The target is a response regulator transcription factor from Burkholderiaceae, possibly a single domain of it.

Target sequence: MTSTSASTPLKVFLVEDSELIRKRLRKLVAAIDGVLVVGEAGDPATALAGIAEAAADVAIVDLHLAHGTGLDLLKALTLRALPVVPIVVTNDPAPEYRHECLAAGARHFFDKSTELDQVRRTIRGIVEARN

Starting binder sequence: FRREMLRLLREAEEVARSDLSREEKIRRLLEIIRKAREVVARYRRKYREGEISDEEGEEVERISRIILRRQFELLYEVM

Computed backbone of the complex, before any changes:
């Protein structure tokens, strides 16, 4: 049985409150082979519910949201022990935010301006590790 | 602080509206964002060192989020 033609897509959830930025991130992520974008949210509470309901494998989380923070979401994901891999992608990569996000359960922390290639490579690596 | 950040936002808006090439717009916007982050870092240090009040520190955080978000919207629109 060949495994390459039957691979289950990696389910990715996007958490970003700017419609324009979210559209571009969706385009970037959806172009990755083996990925399905299963939901989007602009605030921590909606994101928490959506990640759980969609059974997302990966969540791309913006740190600064209109109605709370990505840090609040990370803490909630960890508290509920959801099996989602949180990747923070932020326009404000200050060292203290990096430290706090990683301590709260983020698996990765990337600069939204200069590290989009690293986001793509990380997600592709997760897809490949499943196969 | 606010005046510096607003100047950098206006500069980003001017670049985005210009007839520069897409690649040059991206380069210019990244440099503007770098400068804005440097201003934010400088005022965060001032807060840690007690040079500005808690209220002023909260304003630094509020304004930085608004302006950086808008600068990134301009960058991503060009990309």
């Amino acid at each position: 049985m060949t495994s390459t033609s039957a691979s289950t897509p990696l389910k990715v959830f996007l958490v970003e409150d700017s419609e324009l930025i979210r559209k571009r991130l969706r385009k970037l992520v959806a172009a990755i082979d083996g990925v399905l974008v299963v939901g989007e949210a602009g605030d921590p509470a909606t994101a928490l519910a959506g990640i759980a309901e969609a059974a997302a494998d990966v969540a791309i989380v913006d740190l600064h949201l209109a109605h709370g923070t990505g840090l609040d979401l990370l803490k909630a994901l960890t508290l509920r022990a959801l099996p989602v891999v949180p990747i923070v992608v932020t326009n404000d990569p200050a060292p203290e935010y990096r430290h706090e996000c990683l301590a709260a359960g983020a698996r990765h922390f990337f600069d939204k301006s200069t590290e989009l290639d690293q986001v793509r490579r990380t997600i592709r690596g997760i897809v490949e590790a499943r196969n | 602080f606010r005046r510096e950040m607003l100047r950098l936002l206006r500069e980003a808006e001017e670049v985005a509206r210009s007839d520069l090439s897409r690649e040059e717009k991206i380069r210019r916007l990244l440099e503007i964002i770098r400068k804005a982050r440097e201003v934010v870092a400088r005022y965060r240090r001032k807060y840690r060192e007690g040079e500005i009040s808690d209220e002023e520190g909260e304003e630094v955080e509020r304004i930085s989020r608004i302006i950086l978000r808008r600068q990134f919207e301009l960058l991503y629109e060009v990309m």

All structures and binding outcomes here were computed, and none was measured.

## Design 1

The starting binder received D to L at position 54 and R to K at position 69, both in helix 3. D54 had no lasting target contact, while R69 formed a salt bridge with target D17 and lay against S18.

Predicted affinity increased, and this design became the parent sequence. K69 kept the salt bridge without the S18 contact, and L54 stayed off the interface. Lysine apparently supplied the charge that D17 needed, but the contacts did not explain the gain.

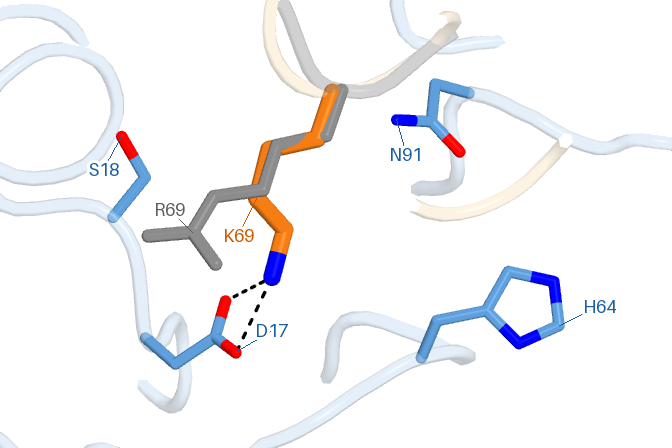
R to K at position 69 near target D17, S18, H64 and N91, with the old side chain gray, the new one orange and target residues blue. Here and below, any dashes link polar atoms that lie close in one sampled model; some don't hold up in repeat predictions, and the text doesn't count them.

## Design 2

The mutations were L to K at position 30, R to H at position 37 and R to K at position 65. L30 had rested on target S113, and R65 on H64. R37 had touched P93, paired with D111, and hydrogen-bonded to S113 and the N91 backbone.

This was a better predicted binder and became the parent sequence. H37 retained only the N91 and P93 contacts, K30 just grazed S113, K65 stayed on H64, and binder L68 gained contact with D92. The D111 salt bridge thus seemed dispensable, though no single mutation could be credited.

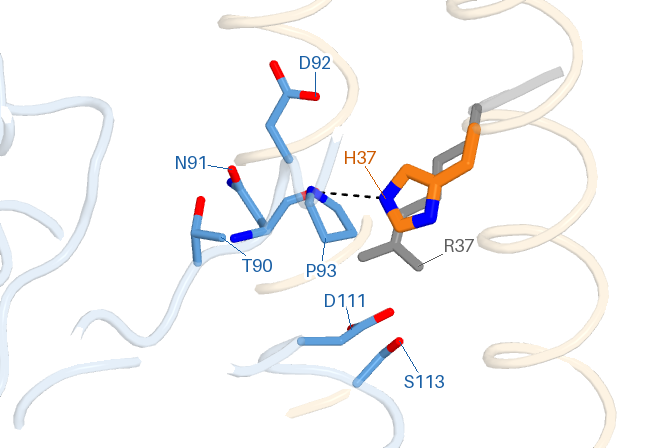
R to H at position 37, with target N91, D92, P93, D111 and S113.

## Design 3

This design combined E to I at position 61, K to R at position 69 and F to T at position 72. E61 had hydrogen-bonded to target Y97 while lying near the like-charged D92. K69 had bridged to E16 and D17, and F72 had covered N91, K112 and S113.

The set was predicted to be neutral, and the parent sequence was kept. I61 made no stable contact, R69 engaged D17 and S18, and T72 met I21 and K112. Binder I33, R44 and E73 gained contacts with target S113, Y97 and L20, respectively. Gains and losses may have cancelled.

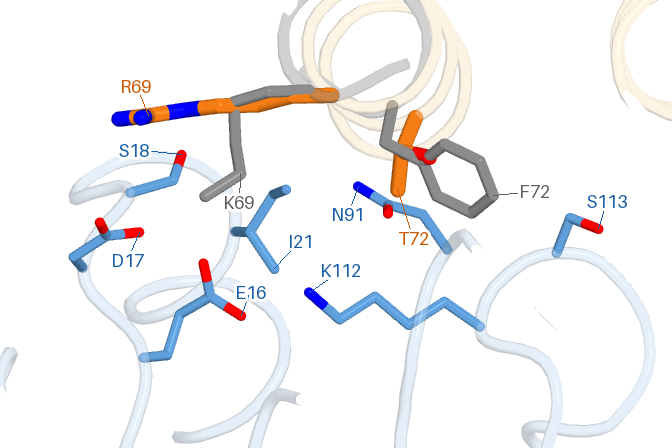
K to R at position 69 and F to T at position 72, with target D17, S18, I21, N91 and K112.

## Design 4

Next came I to Y at position 33 and K to H at position 69. I33 had only brushed target S113, while K69 had paired with E16 and D17.

Predicted affinity decreased sharply, and no reliable binding mode emerged. Histidine is shorter than lysine and mostly uncharged, so it probably served the acidic residues poorly. Tyrosine may also have crowded position 33.

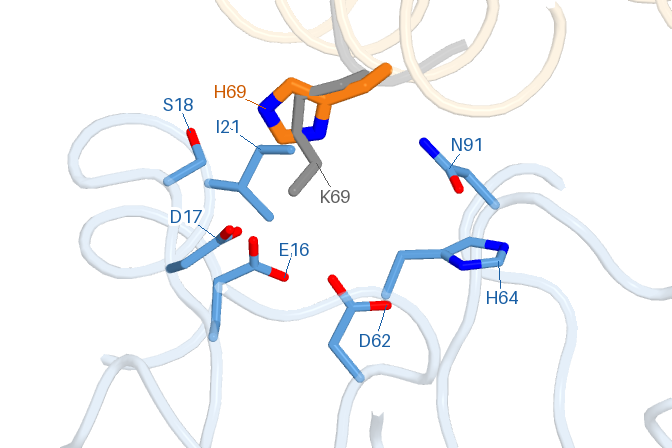
K to H at position 69, with target E16, D17, D62 and H64.

## Design 5

The only mutation was A to V at position 16, in binder helix 1, where alanine had no persistent target contact.

The result was a much poorer predicted binder. V16 also stayed clear of the target, yet binder K69 gained a salt bridge to D62 and a hydrogen bond to the H64 backbone, and approached the positive K112. The larger, branched valine may have disturbed the binder's own helix packing, but the contacts left the cause unclear.

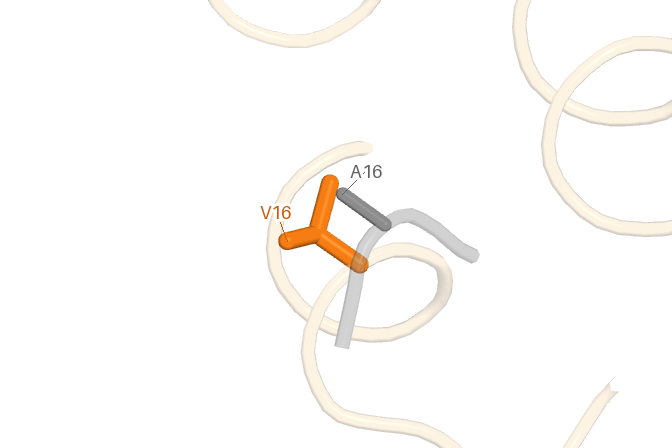
A to V at position 16, with no target residue close enough to draw.

## Design 6

The mutations were I to L at position 33, L to Y at position 75 and Y to G at position 76. I33 had grazed target S113, and L75 had rested against it. Y76 had nestled among I21, R24, L25, K112 and L116, hydrogen-bonding through its backbone to R24 and also to the K112 backbone.

Together they were predicted to be strongly deleterious, and the complex could not be modelled with confidence. Glycine leaves a largely hydrophobic site empty and weakens helices, making it the likeliest cause.

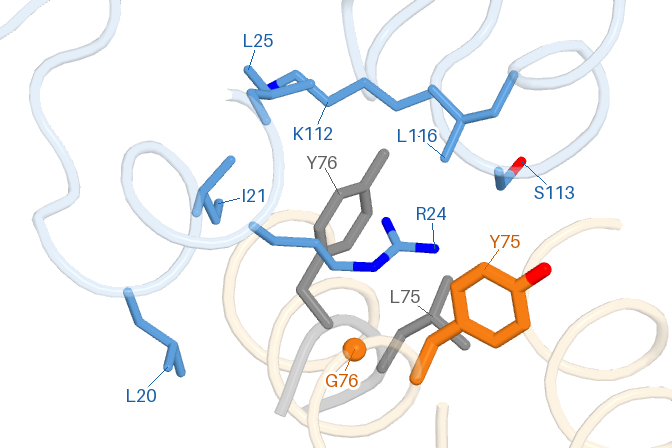
Y to G at position 76 and L to Y at position 75, with target I21, R24, L25, K112, S113 and L116.

## Design 7

Helix 3 received F to Q at position 72, L to P at position 75 and Y to W at position 76. F72 had contacted target N91, K112 and S113, L75 had touched S113, and Y76 had occupied the site around I21 and L116.

Predicted affinity decreased greatly, leaving the binder's placement uncertain. Tryptophan is aromatic but lacks tyrosine's hydroxyl and needs more room. The neighboring proline could have distorted the helix regardless, so tryptophan itself was not cleanly tested.

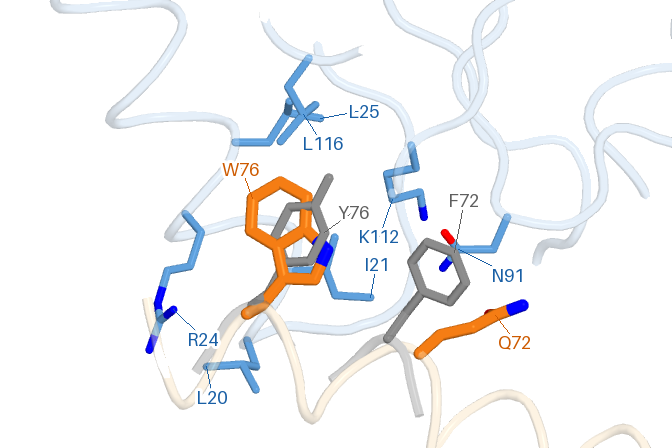
Y to W at position 76 and F to Q at position 72, with target I21, R24, L25, N91, K112 and L116.

## Design 8

K to N at position 30 was paired with Y to Q at position 76. K30 had made marginal contact with target S113, whereas Y76 had lain against I21, R24, L25, K112 and L116.

This was a far poorer predicted binder, with no dependable docked structure. Since K30 did little at the interface, the loss of the ring was the more plausible cause. Glutamine can form hydrogen bonds but offers no broad nonpolar face.

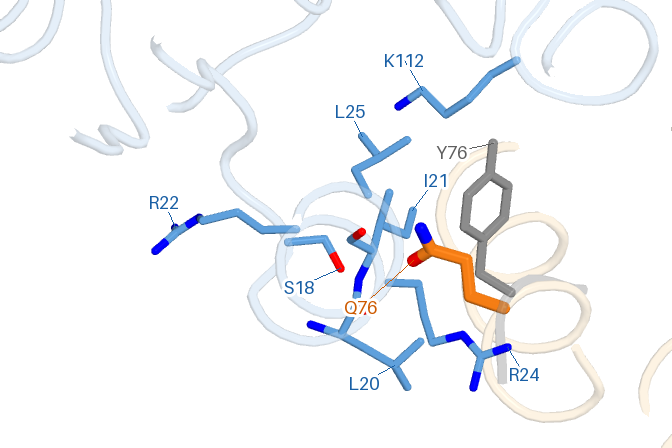
Y to Q at position 76, laid onto the parent sequence's pose, with target L20, I21, R24, L25 and K112.

## Design 9

This design carried E to L at position 73, Y to N at position 76 and E to V at position 77. E73 had hydrogen-bonded to target S18 and touched I21, Y76 had filled the adjoining hydrophobic site, and E77 had leaned on L20.

The combination was predicted to be highly deleterious, and no convincing complex formed. Extra nonpolar surface near L20 and I21 apparently could not offset losing the tyrosine and the S18 hydrogen bond.

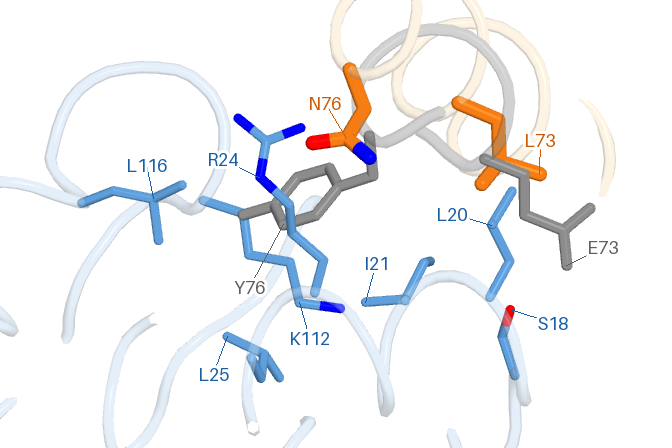
Y to N at position 76 and E to L at position 73, with target S18, L20, I21, R24 and L116.

## Design 10

The mutations were R to H at position 44, R to Q at position 48 and M to P at position 79. In helix 2, R44 and R48 had formed salt bridges with target D92 and E96, respectively. The backbone of the terminal M79 had hydrogen-bonded to R24.

Predicted affinity decreased steeply, and the binding mode was unresolved. Removing the positive charges that faced this acidic patch was a likely reason, although the proline may have contributed.

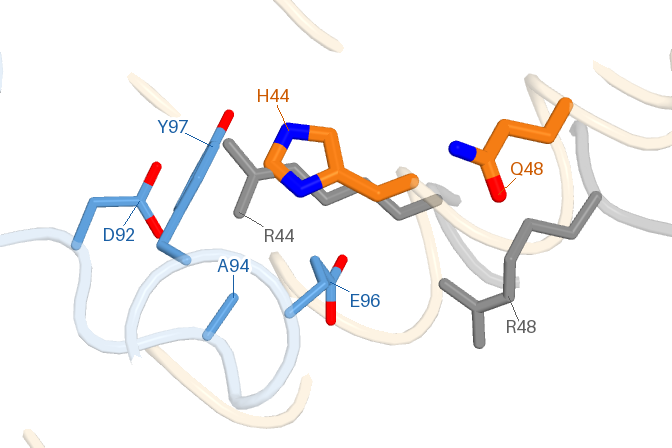
R to H at position 44 and R to Q at position 48, with target D92, A94, E96 and Y97.

## Design 11

H to L at position 37 accompanied Y to D at position 76. H37 had touched target P93 and hydrogen-bonded to the N91 backbone, and Y76 had sat among I21, L25 and L116.

A much poorer predicted binder resulted, without a trustworthy pose. Leucine's side chain cannot hydrogen-bond, and aspartate would bring a short, charged group into nonpolar surroundings. Either could have been responsible.

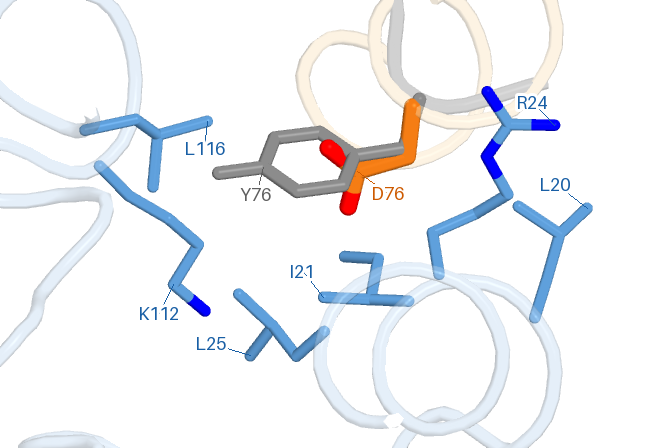
Y to D at position 76, laid onto the parent sequence's pose, with target I21, R24, L25, K112 and L116.

## Design 12

Here the mutations were I to S at position 33 and E to Y at position 61. I33 had lightly touched target S113, and E61 had hydrogen-bonded to Y97 near D92.

The pair was predicted to be strongly deleterious, and the binder could not be placed reliably. Design 3 had tolerated losing the Y97 bond, so tyrosine's bulk or poorer packing around the small, polar S33 seemed more likely causes.

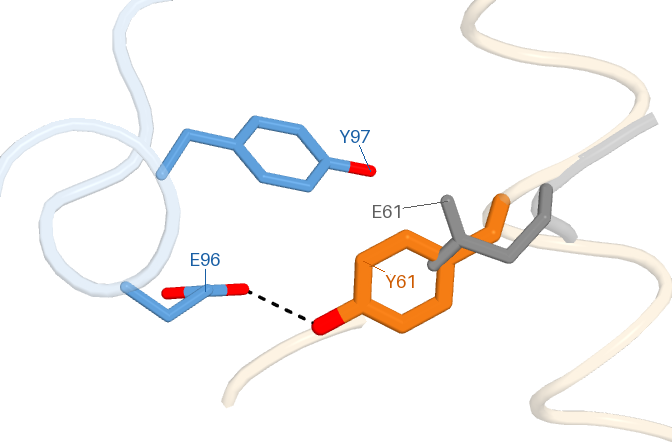
E to Y at position 61, with target E96 and Y97.

## Design 13

The single mutation was F to V at position 72, whose ring had lain across target N91, K112 and S113.

It was predicted to be beneficial and was carried into the parent sequence. V72 touched I21, N91 and K112, while binder I33 settled against S113 and E73 reached L20. The similarly sized threonine in design 3 had come with these same neighboring gains, suggesting that a compact side chain let the helices sit closer. Valine's nonpolar surface should also suit I21.

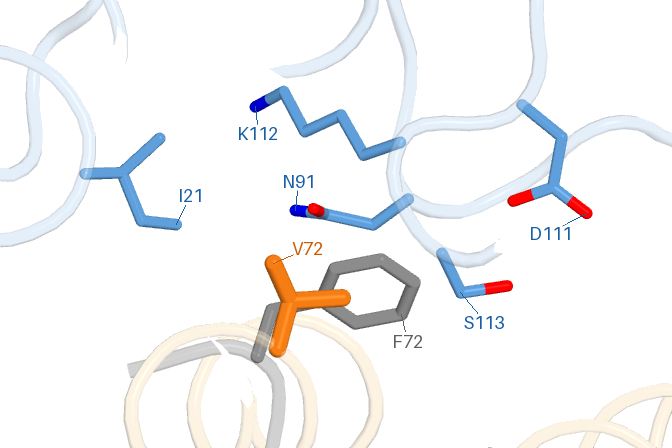
F to V at position 72, with target I21, N91, D111, K112 and S113.

## Design 14

I to L at position 33 was combined with E to Q at position 61. I33 had rested on target S113, and E61 had bonded to Y97 beside the negative D92.

Predicted affinity decreased, and the parent sequence stood. Q61 kept the hydrogen bond without the charge repulsion, and binder R44 gained contact with Y97, but L33 only skimmed S113. A looser fit at position 33 may have outweighed any electrostatic relief, though the mutations were not separated.

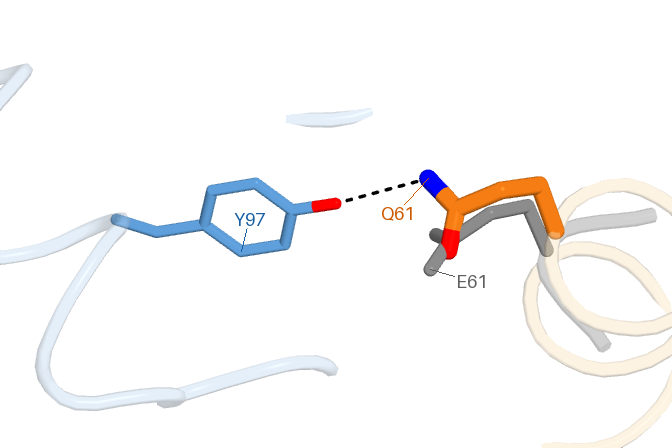
E to Q at position 61, with target Y97.

## Design 15

This design had K to P at position 69 and E to K at position 77. K69 had paired with target D17, and E77 had touched L20.

It was a far poorer predicted binder. P69 contacted N91 instead of D17, K77 remained on L20, and binder R44 gained contact with Y97. Proline removed the salt bridge and probably strained helix 3. As in design 4, the loss coincided with giving up the charge at position 69.

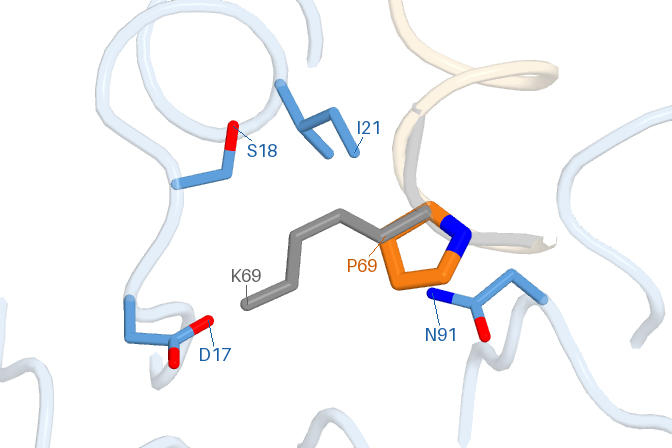
K to P at position 69, with target D17, S18, I21 and N91.

## Design 16

The mutations were S to A at position 64 and K to P at position 65. Binder S64 had no sustained target contact, and K65 had rested on target H64.

Predicted affinity decreased substantially. A64 remained off the interface, and P65 still touched H64. Binder K69 gained bonds to E16, D62 and the H64 backbone, and E61 no longer sat near D92. These changes did not explain the loss, which more plausibly came from a mid-helix proline.

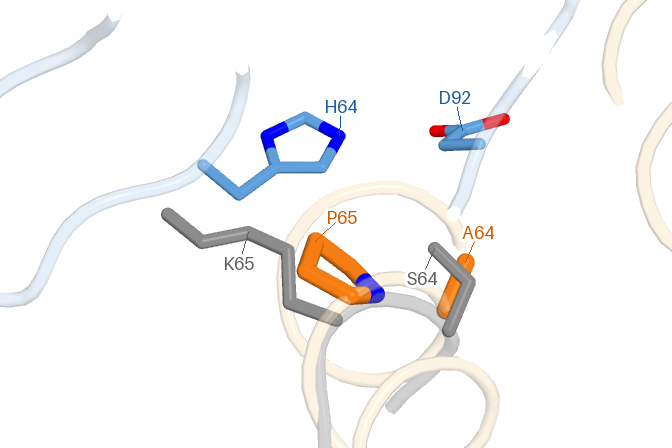
K to P at position 65 and S to A at position 64, with target H64 and D92.

## What the target wants

Design 13 was the best overall, a far better predicted binder than the start, with a confidently modelled interface. It retained the mutations of designs 1, 2 and 13: K30, H37, L54, K65, K69 and V72.

Final binder sequence: FRREMLRLLREAEEVARSDLSREEKIRRLKEIIRKAHEVVARYRRKYREGEISLEEGEEVERISKIILKRQVELLYEVM

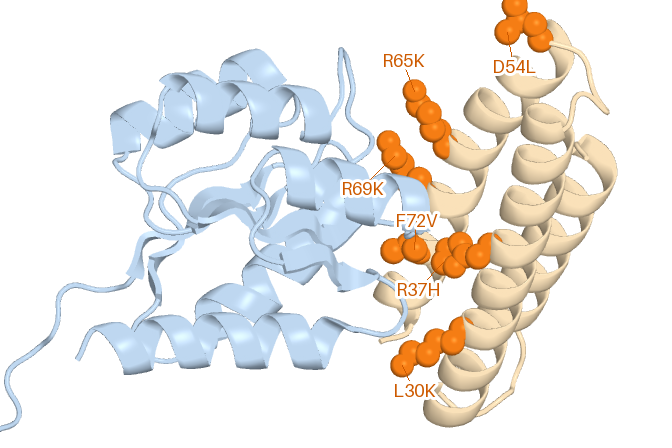
The final complex, with the target pale blue, the binder pale orange and side chains that differ from the start as orange spheres.

The predictions favor an interface carried by binder helices 2 and 3. Y76 appears to anchor it, lying among target I21, R24, K112 and L116 and bonding to the K112 backbone. Every design that replaced it lost its pose, although each also carried other mutations. Nearby, the clearest preference is for compact, nonpolar valine over phenylalanine at position 72.

The favored designs meet the target's acidic residues with positive side chains: K69 for D17, R44 for D92 and R48 for E96. They keep hydrogen bonds from H37 to the N91 backbone and from E73 to S18, and rest I33 and L75 on S113.

The predictions disfavor small or polar replacements for Y76, loss of those positive charges, and prolines within helix 3. They also caution against enlarging A16, even though it does not contact the target.